Side-chain replacements in an antibody Fv directed at a MafI family immunity protein

A loop glutamate that meets three heavy-chain residues at once is the most distinctive feature of this acidic site on the target, a MafI family immunity protein from Bacillales. All structures and binding effects described here are predicted, not measured, and may be mistaken.

Target sequence: MNLNILLKEIVRNITNLPLKDEKDILEFIEHEEWGLALETICSVIEQEDITIDKDIFSKIEEAGIYMEMDKSLWEGISKQIR

Starting Fv: VH: QITLKESGPTLVKPTQTLTLTCTVSGFSLADGNVHWIRQPPGKALEWLGVILSNDREYYNAAFMSRLTITKDNSKNQVVLTMNNMDPVDTATYYCARVIKGRQAFKYWGQGTLVTVSS VL: DIQMTQSPSSLSASVGDRVTITCKASQDISKSLAWYQQKPGKAPKLLIYDASKLQTGVPDRFSGSGYGTDFTFTISSLQPEDIATYFCQQEFILNPTFGQGTKLEIK

This is the structural model for those sequences.
């Protein structure tokens, strides 16, 4: 498991991600603020009503479980899977 | 309060299978991951593997051919099974958990020494 | 796998001395490094994570620094209860790997 690679792959594959948010998330990843990066990814997907595919959601879930984060972080965006 | 405790045999003969149990409290195995780490006497710690809350498993490539980690959420137990034990596998075995958001191990069991000898 | 190499392998110092231990990673791990204290017969105790962040309840005489491949652990004023083995661990990628340890003795 390499969180830098996994989180960058998630960000790269989110369509319609606002450029400002993308820049902030990539900066968090670069400074190994992986928890903040994932929190921001989930928050932006929910707030901007972004549709994601199953593969992207599975990667978000894997990152969250691996980091032992609260599952409530990504549960709310499961309804935004295409 | 999060606690972990290892239990199982302290003496195993060469070629036998080792089975160790980690009993956890203070968290649910449906919500937390458990790692296994060992330390041969006088040597560095070696990470063996992890079982995630969603039952996904990751193993150290050096051990994965003879290592299995399983769990029973209702019993709060994680089980390490290691086949074909050899005297070089003599070590103190720990179960452990990382701090949230990192991969540093904050929570450790007290460890159990397993001796492999005829 | 990322190898972690510590220096020195053992160290003897007097109470009140400043003690420095180094850890070198075989590749860039950014700041993803932890330091542990282990006393004989006991489980490791986490002291520092993210190279420099002190774990709650750890005395402030312990500190860490570094980035990339070269990391330093310091005890600013050695105390009698600091007799232990100290080791680093990379937290950058899964299979976490550990340094071989530095045995610290009081002279």
């Amino acid at each position: 498991m390499n969180l830098n690679i996994l989180l960058k792959e998630i960000v790269r594959n989110i369509t319609n991600l606002p450029l400002k948010d993308e820049k902030d998330i990539l900066e968090f990843i670069e400074h190994e603020e992986w928890g903040l990066a994932l929190e921001t990814i989930c928050s932006v997907i929910e707030q901007e009503d972004i549709t994601i595919d199953k593969d992207i959601f599975s990667k978000i879930e894997e990152a969250g479980i691996y980091m032992e984060m609260d599952k409530s972080l990504w549960e709310g965006i499961s309804k935004q899977i295409r | 309060q999060i606690t972990l405790k290892e239990s199982g045999p302290t003496l195993v003969k060469p070629t036998q299978t080792l089975t160790l149990t980690c009993t956890v409290s203070g968290f649910s195995l449906a919500d937390g991951n458990v790692h296994w780490i060992r330390q041969p006497p006088g040597k560095a710690l070696e990470w063996l593997g992890v079982i995630l809350s969603n039952d996904r498993e990751y193993y150290n490539a050096a051990f994965m051919s003879r290592l299995t980690i399983t769990k029973d959420n209702s019993k709060n137990q994680v089980v390490l099974t290691m086949n074909n034990m050899d005297p070089v596998d003599t070590a103190t075995y720990y179960c452990a958990r990382v701090i949230k958001g990192r991969q540093a191990f904050k929570y450790w069991g007290q460890g159990t020494l397993v001796t492999v000898s005829s | 796998d990322i190898q972690m190499t510590q220096s020195p392998s053992s160290l003897s110092a007097s109470v009140g001395d400043r003690v420095t231990i180094t850890c070198k990673a075989s590749q860039d791990i950014s700041k993803s490094l932890a330091w542990y204290q282990q006393k004989p017969g006991k489980a490791p105790k986490l002291l520092i994570y993210d190279a420099s962040k002190l774990q709650t309840g750890v005395p402030d005489r312990f500190s860490g620094s570094g980035y990339g491949t070269d990391f330093t652990f310091t005890i600013s004023s050695l105390q009698p209860e600091d007799i232990a083995t100290y080791f680093c661990q990379q937290e950058f990628i899964l299979n976490p790997t550990f340094g071989q340890g530095t045995k610290l003795e009081i002279k």

Numbering is sequential along each chain. Each mutant is built on and compared with the reference, the best design so far, initially the starting Fv.

1. Heavy-chain Asn33 to Ile is paired with heavy-chain Arg97 to Lys. Asn33 hydrogen-bonds to target Ile65 and Glu68, and Arg97 forms a salt bridge with Glu68. In this model, the pair appears to leave the Fv far worse at binding. No reliable complex emerges, but disrupted polar contacts around Glu68 are a plausible cause.

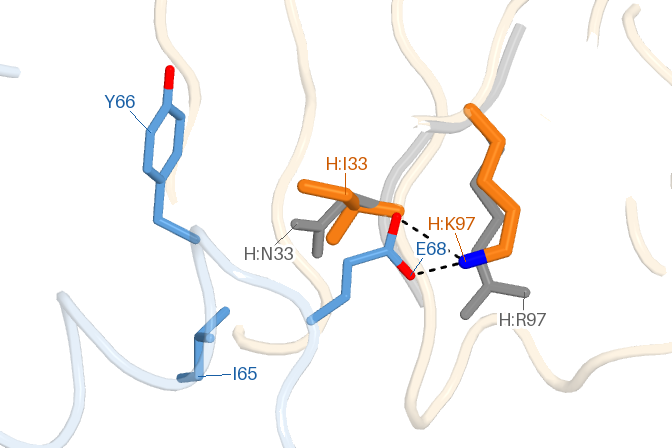
Heavy-chain Asn33 to Ile and Arg97 to Lys, with old side chains gray, new ones orange, and target Ile65, Tyr66 and Glu68 blue. Only one of the repeated predictions is pictured each time, with dashes for its possible hydrogen bonds; the text follows the consensus of the predictions, so the two can differ.

2. Heavy-chain Gly32 to Ala and light-chain Ile29 to Val alter residues that graze target Glu68 and Glu32, respectively. The modeled complex suggests essentially unchanged binding, and the reference stays. Both new residues remain peripheral, which may explain the tolerance.

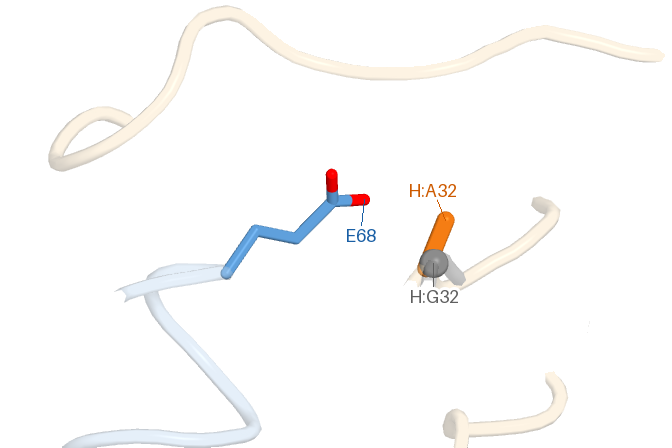
Heavy-chain Gly32 to Ala, beside target Glu68.

3. Heavy-chain Asn33 to Arg accompanies light-chain Ser32 to His. Asn33 engages target Ile65 and Glu68, while Ser32 hydrogen-bonds to target Glu32. This mutant is predicted to be a far weaker binder than the reference. Its placement is uncertain; the larger side chains may not fit where small polar ones did.

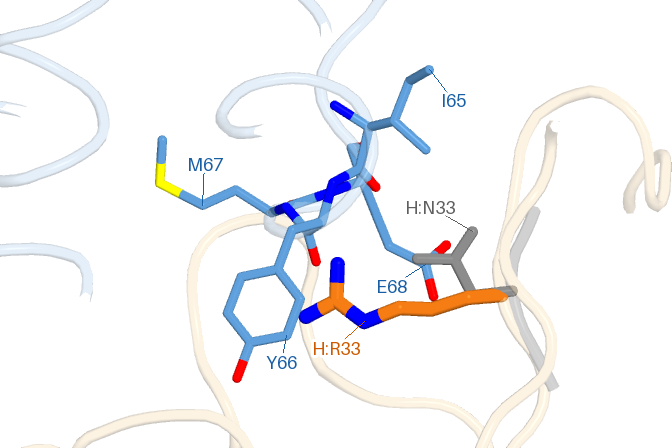
Heavy-chain Asn33 to Arg, overlaid on the reference pose, with target Ile65, Tyr66, Met67 and Glu68.

4. Heavy-chain Arg97 to Tyr and light-chain Lys31 to Thr replace the salt-bridge partners of target Glu68 and Glu33, respectively. It would seem that predicted affinity ends up much lower. No dependable structure results, though removing two positive charges probably suits this acidic surface poorly.

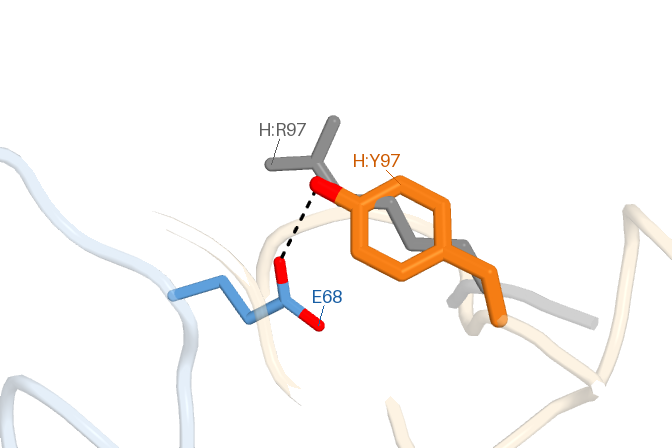
Heavy-chain Arg97 to Tyr, with target Glu68.

5. Heavy-chain Val98 to Asn is combined with light-chain Ile93 to Tyr. Val98 rests against target Glu68, and Ile93 against target Asn2. Computed binding is sharply down on the reference. The Fv cannot be placed reliably, so added polarity at the first position and bulk at the second are only possible explanations.

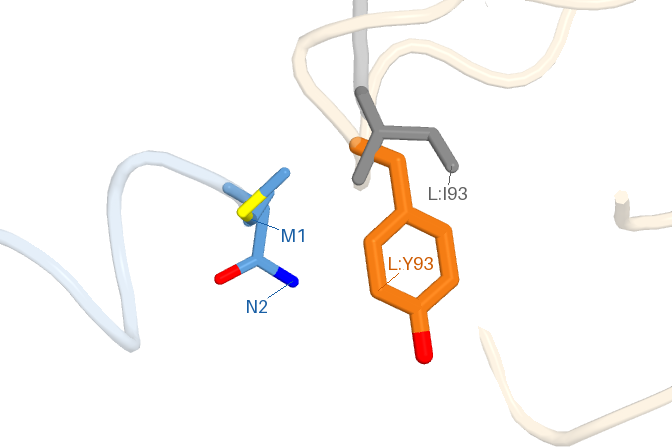
Light-chain Ile93 to Tyr, with target Met1 and Asn2.

6. Light-chain Lys31 to Asn and Ile93 to Ser change the residues that pair with target Glu33 and lie against target Asn2. In this model, the Fv appears to bind less well. Neither new residue holds a stable contact, and extra heavy-chain packing on target Tyr66 apparently fails to compensate.

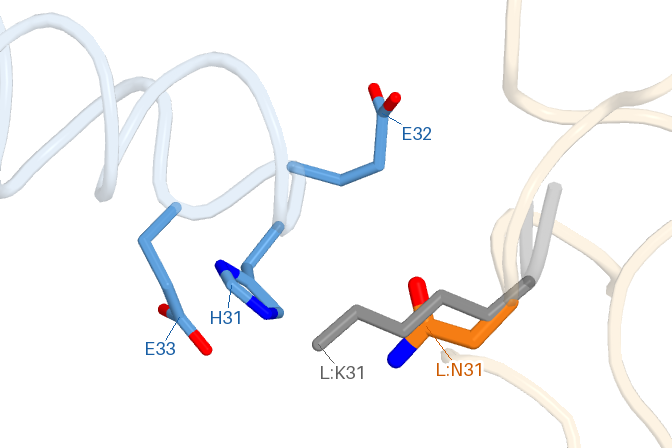
Light-chain Lys31 to Asn, with target His31, Glu32 and Glu33.

7. Heavy-chain Val98 to Ile and light-chain Phe92 to Leu alter residues packed against target Glu68 and Glu32, respectively. The modeled complex suggests tighter binding, and both are carried forward. Leu92 keeps its contact, Ile98 also reaches target Met67, and heavy-chain Asn33 gains hydrogen bonds to target Tyr66 and Glu68. The larger aliphatic residue may fit this loop more closely, although neither replacement is tested alone.

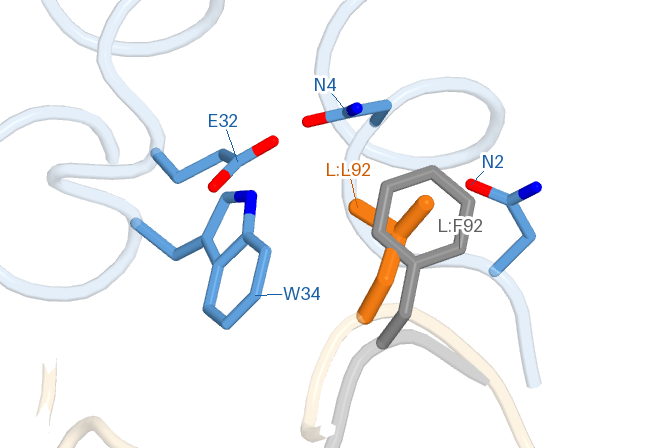
Light-chain Phe92 to Leu, with target Asn2, Asn4, Glu32 and Trp34.

8. Heavy-chain Gly32 to Ser accompanies light-chain Ile93 to Asp. Gly32 skirts target Glu68, and Ile93 lies against target Asn2. Predicted affinity would seem to be lower. Asp93 only brushes target Met1 and Asn2, and heavy-chain Arg102 loses its salt bridge to target Glu33. An added carboxylate may be unwelcome near an acidic target.

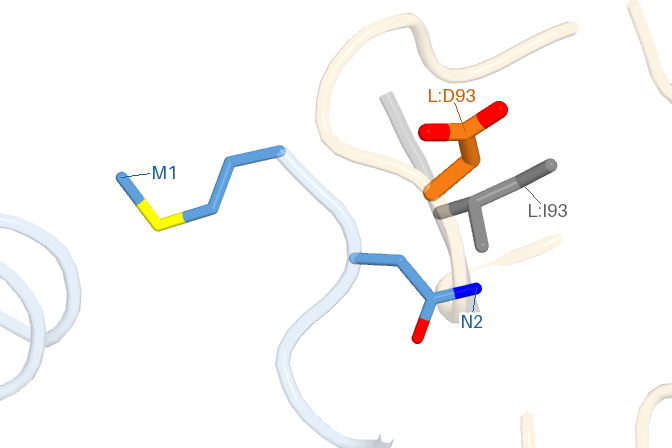
Light-chain Ile93 to Asp, with target Met1 and Asn2.

9. Heavy-chain Arg102 to Lys is paired with light-chain Ile93 to Asp. Arg102 forms a salt bridge with target Glu33, and Ile93 contacts target Asn2. Computed binding is down on the reference. Both contacts survive, so they do not explain the decline, but as in mutant 8, heavy-chain Asn33 loses a hydrogen bond to target Glu68.

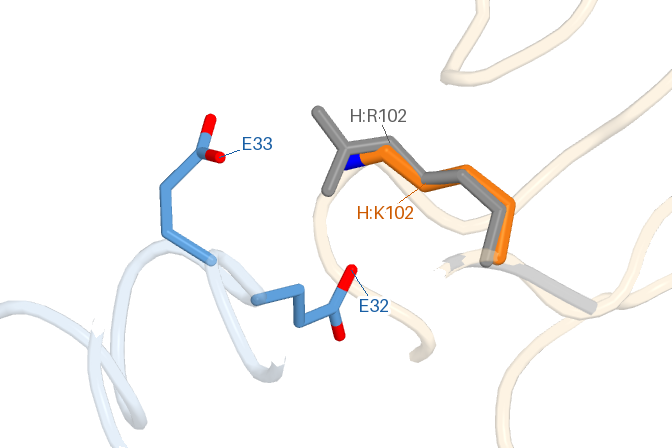
Heavy-chain Arg102 to Lys, with target Glu32 and Glu33.

10. Heavy-chain Ile99 to Met and light-chain Ile29 to Gln change residues in marginal contact with target Met67 and Glu32, respectively. In this model, the Fv appears to bind better, and it becomes the reference. Both positions stay marginal, while heavy-chain Arg97 regains packing against target Glu68. The benefit may be indirect, through loop shape.

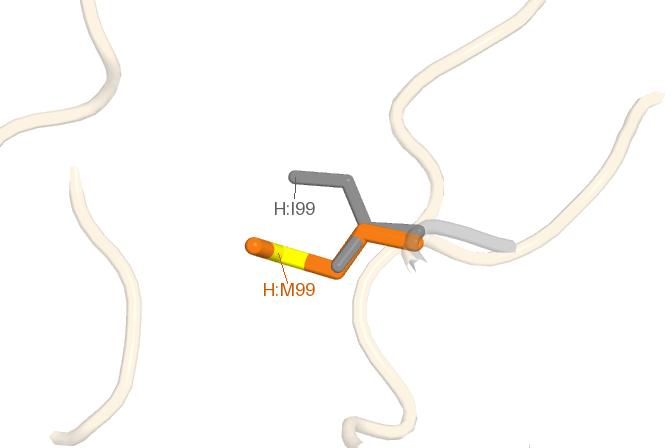
Heavy-chain Ile99 to Met, with no target residue near enough to draw.

11. Light-chain Glu91 to Val comes with light-chain Asn95 to Pro. Glu91 grazes target Trp34, and Asn95 has no lasting target contact. The modeled complex suggests looser binding. Neither new residue adds a contact, and heavy-chain Asn33 loses its hydrogen bond to the target Tyr66 backbone. Altered loop geometry is possible, but the cause is unclear.

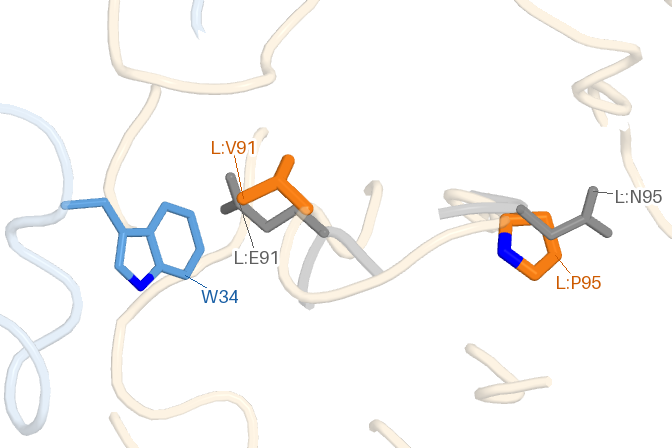
Light-chain Glu91 to Val and Asn95 to Pro, with target Trp34.

12. Light-chain Lys31 to Arg is combined with light-chain Glu91 to Val. In the current reference, the Lys31 backbone hydrogen-bonds to target Glu32, and Glu91 brushes target Trp34. The mutant is predicted to be a weaker binder. Arg31 forms a salt bridge with target Glu33, but it, light-chain Ser32 and heavy-chain Arg102 each give up a hydrogen bond to Glu32, probably a poor exchange.

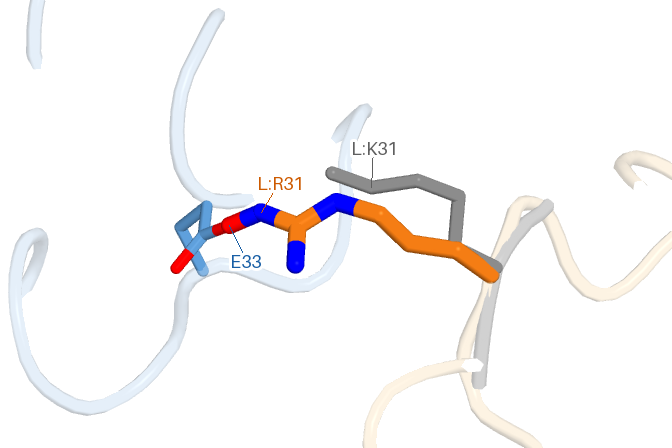
Light-chain Lys31 to Arg, with the reference overlaid on the new pose, beside target Glu33.

13. Heavy-chain Gly32 to Ser accompanies light-chain Lys31 to Arg. Gly32 borders target Glu68, and the Lys31 backbone bonds to target Glu32. It would seem that modeled affinity falls. Arg31 keeps that bond, but heavy-chain Asn33 and Arg102 lose polar contacts. Similar losses in mutant 8 cast suspicion on the shared serine.

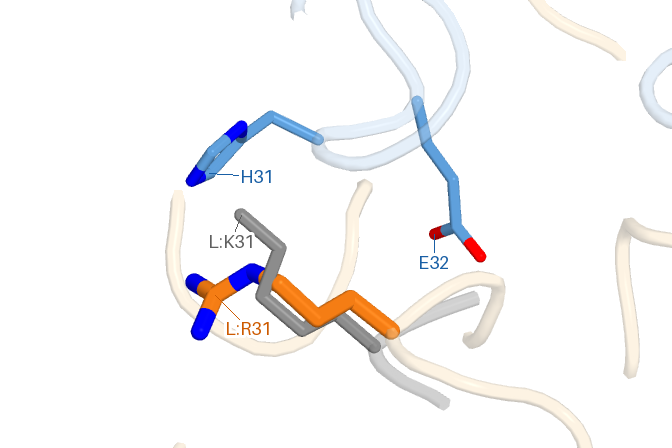
Light-chain Lys31 to Arg, with target His31 and Glu32.

14. Heavy-chain Ile98 to Lys is paired with light-chain Asp50 to Asn. Ile98 sits against target Met67 and Glu68, and Asp50 lies near the like charges of target Glu32 and Glu33. Computed binding is roughly flat, and the reference stays. Lys98 makes only glancing contacts, while Asn50 removes the likely repulsion, so the effects may cancel.

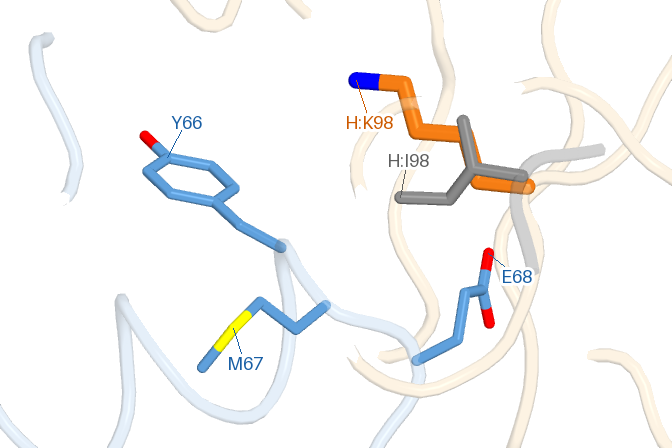
Heavy-chain Ile98 to Lys, with target Tyr66, Met67 and Glu68.

15. Heavy-chain Tyr58 to Phe comes with light-chain Leu94 to Arg. Tyr58 hydrogen-bonds to target Glu62; Leu94 packs against target Met1 and Tyr66 and pairs backbones with Met1. In this model, binding appears far worse. Phe58 lacks the bonding hydroxyl, and Arg94 contacts Tyr66 but releases Met1. Either loss could be responsible.

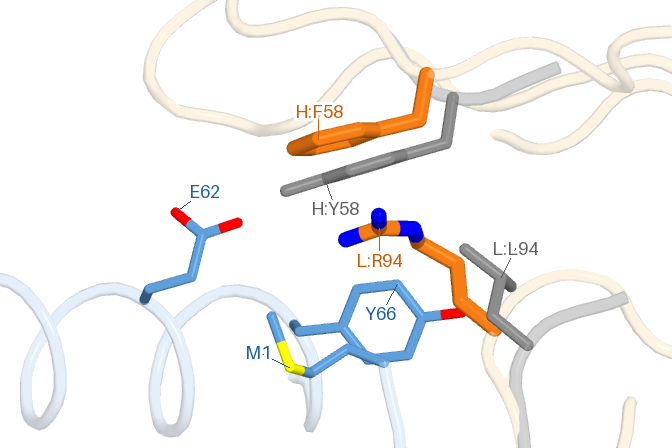
Light-chain Leu94 to Arg and heavy-chain Tyr58 to Phe, with target Met1, Glu62 and Tyr66.

16. Heavy-chain Gln103 to Thr accompanies light-chain Asp50 to Arg. Gln103 touches target Leu3 and hydrogen-bonds to target Tyr66, while Asp50 faces target Glu32 and Glu33. The modeled complex suggests tighter binding, and both are kept. Thr103 makes only light contact, but Arg50 bonds to the target His31 backbone and displaces other Fv residues as the salt-bridge partner of Glu33. Turning repulsion into attraction likely helps, though threonine may contribute, since nearby heavy-chain Gly101 gains a backbone bond to target Gly35.

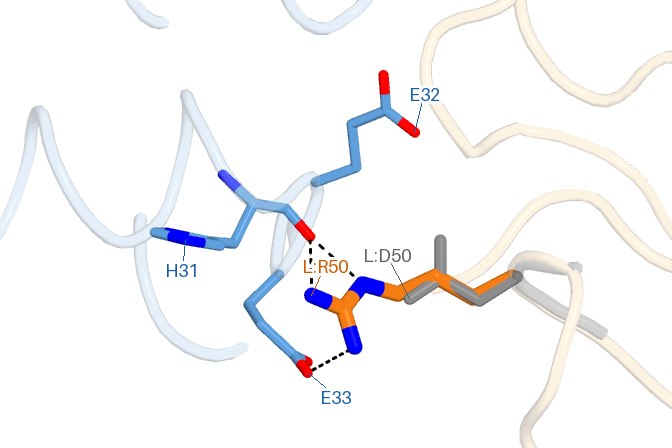
Light-chain Asp50 to Arg, with target His31, Glu32 and Glu33.

17. Light-chain Lys31 to Arg and Ser32 to Ala alter two hydrogen-bond partners of target Glu32; Ser32 also touches target Trp34. The mutant is predicted to be a stronger binder and becomes the reference. Arg31 now forms a salt bridge with Glu32, bonds to the target Glu30 backbone and lies along target His31, while Ala32 keeps only the Trp34 contact. Because the same arginine appears in the weaker mutants 12 and 13, its value probably depends on its neighbors.

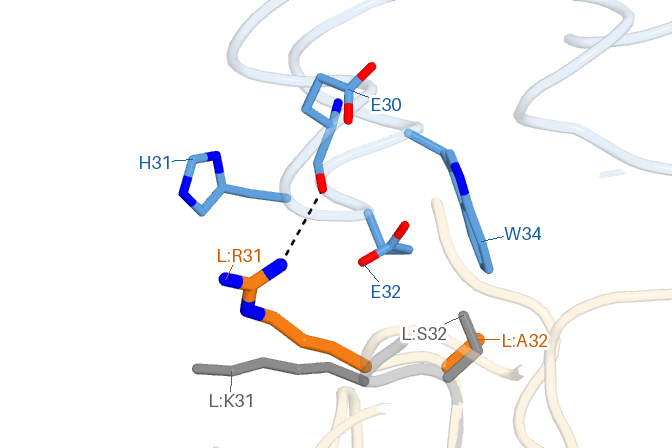
Light-chain Lys31 to Arg and Ser32 to Ala, with target Glu30, His31, Glu32 and Trp34.

Mutant 17 is the best design overall, with a confidently modeled interface and far better predicted binding than the starting Fv. It carries heavy-chain Ile98, Met99 and Thr103, and light-chain Gln29, Arg31, Ala32, Arg50 and Leu92.

Final Fv: VH: QITLKESGPTLVKPTQTLTLTCTVSGFSLADGNVHWIRQPPGKALEWLGVILSNDREYYNAAFMSRLTITKDNSKNQVVLTMNNMDPVDTATYYCARIMKGRTAFKYWGQGTLVTVSS VL: DIQMTQSPSSLSASVGDRVTITCKASQDQSRALAWYQQKPGKAPKLLIYRASKLQTGVPDRFSGSGYGTDFTFTISSLQPEDIATYFCQQELILNPTFGQGTKLEIK

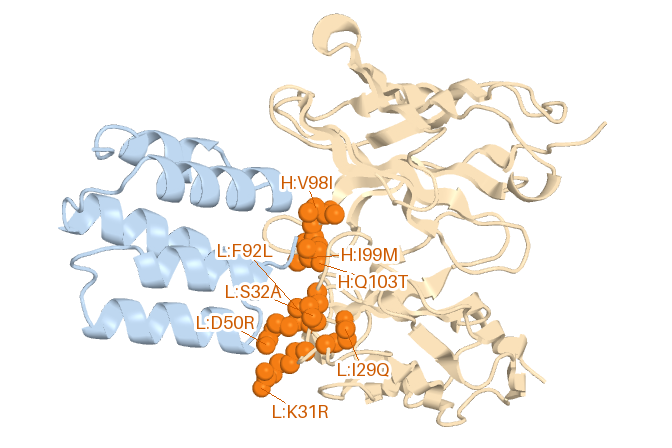
The final complex, with the target pale blue, the Fv pale orange and the replaced side chains as orange spheres.

The predictions favor positive side chains facing the target's glutamates: light-chain Arg31 at Glu32, light-chain Arg50 at Glu33, heavy-chain Arg97 at Glu68 and heavy-chain Arg56 at Glu62. They also favor hydrogen bonding from a compact heavy-chain Asn33 and from the heavy-chain Tyr58 hydroxyl. Aliphatic residues are preferred for packing, with heavy-chain Ile98 at target Met67, light-chain Ala32 at target Trp34, and light-chain Ile93 and Leu94 near the target's N terminus.

Since all replacements come in pairs, individual preferences remain inferences. With that limit, the predictions argue against bulky residues at heavy-chain 33 or light-chain 32, serine at heavy-chain 32, valine at light-chain 91, polar or charged residues at light-chain 93 and 94, and any carboxylate facing target Glu32 and Glu33.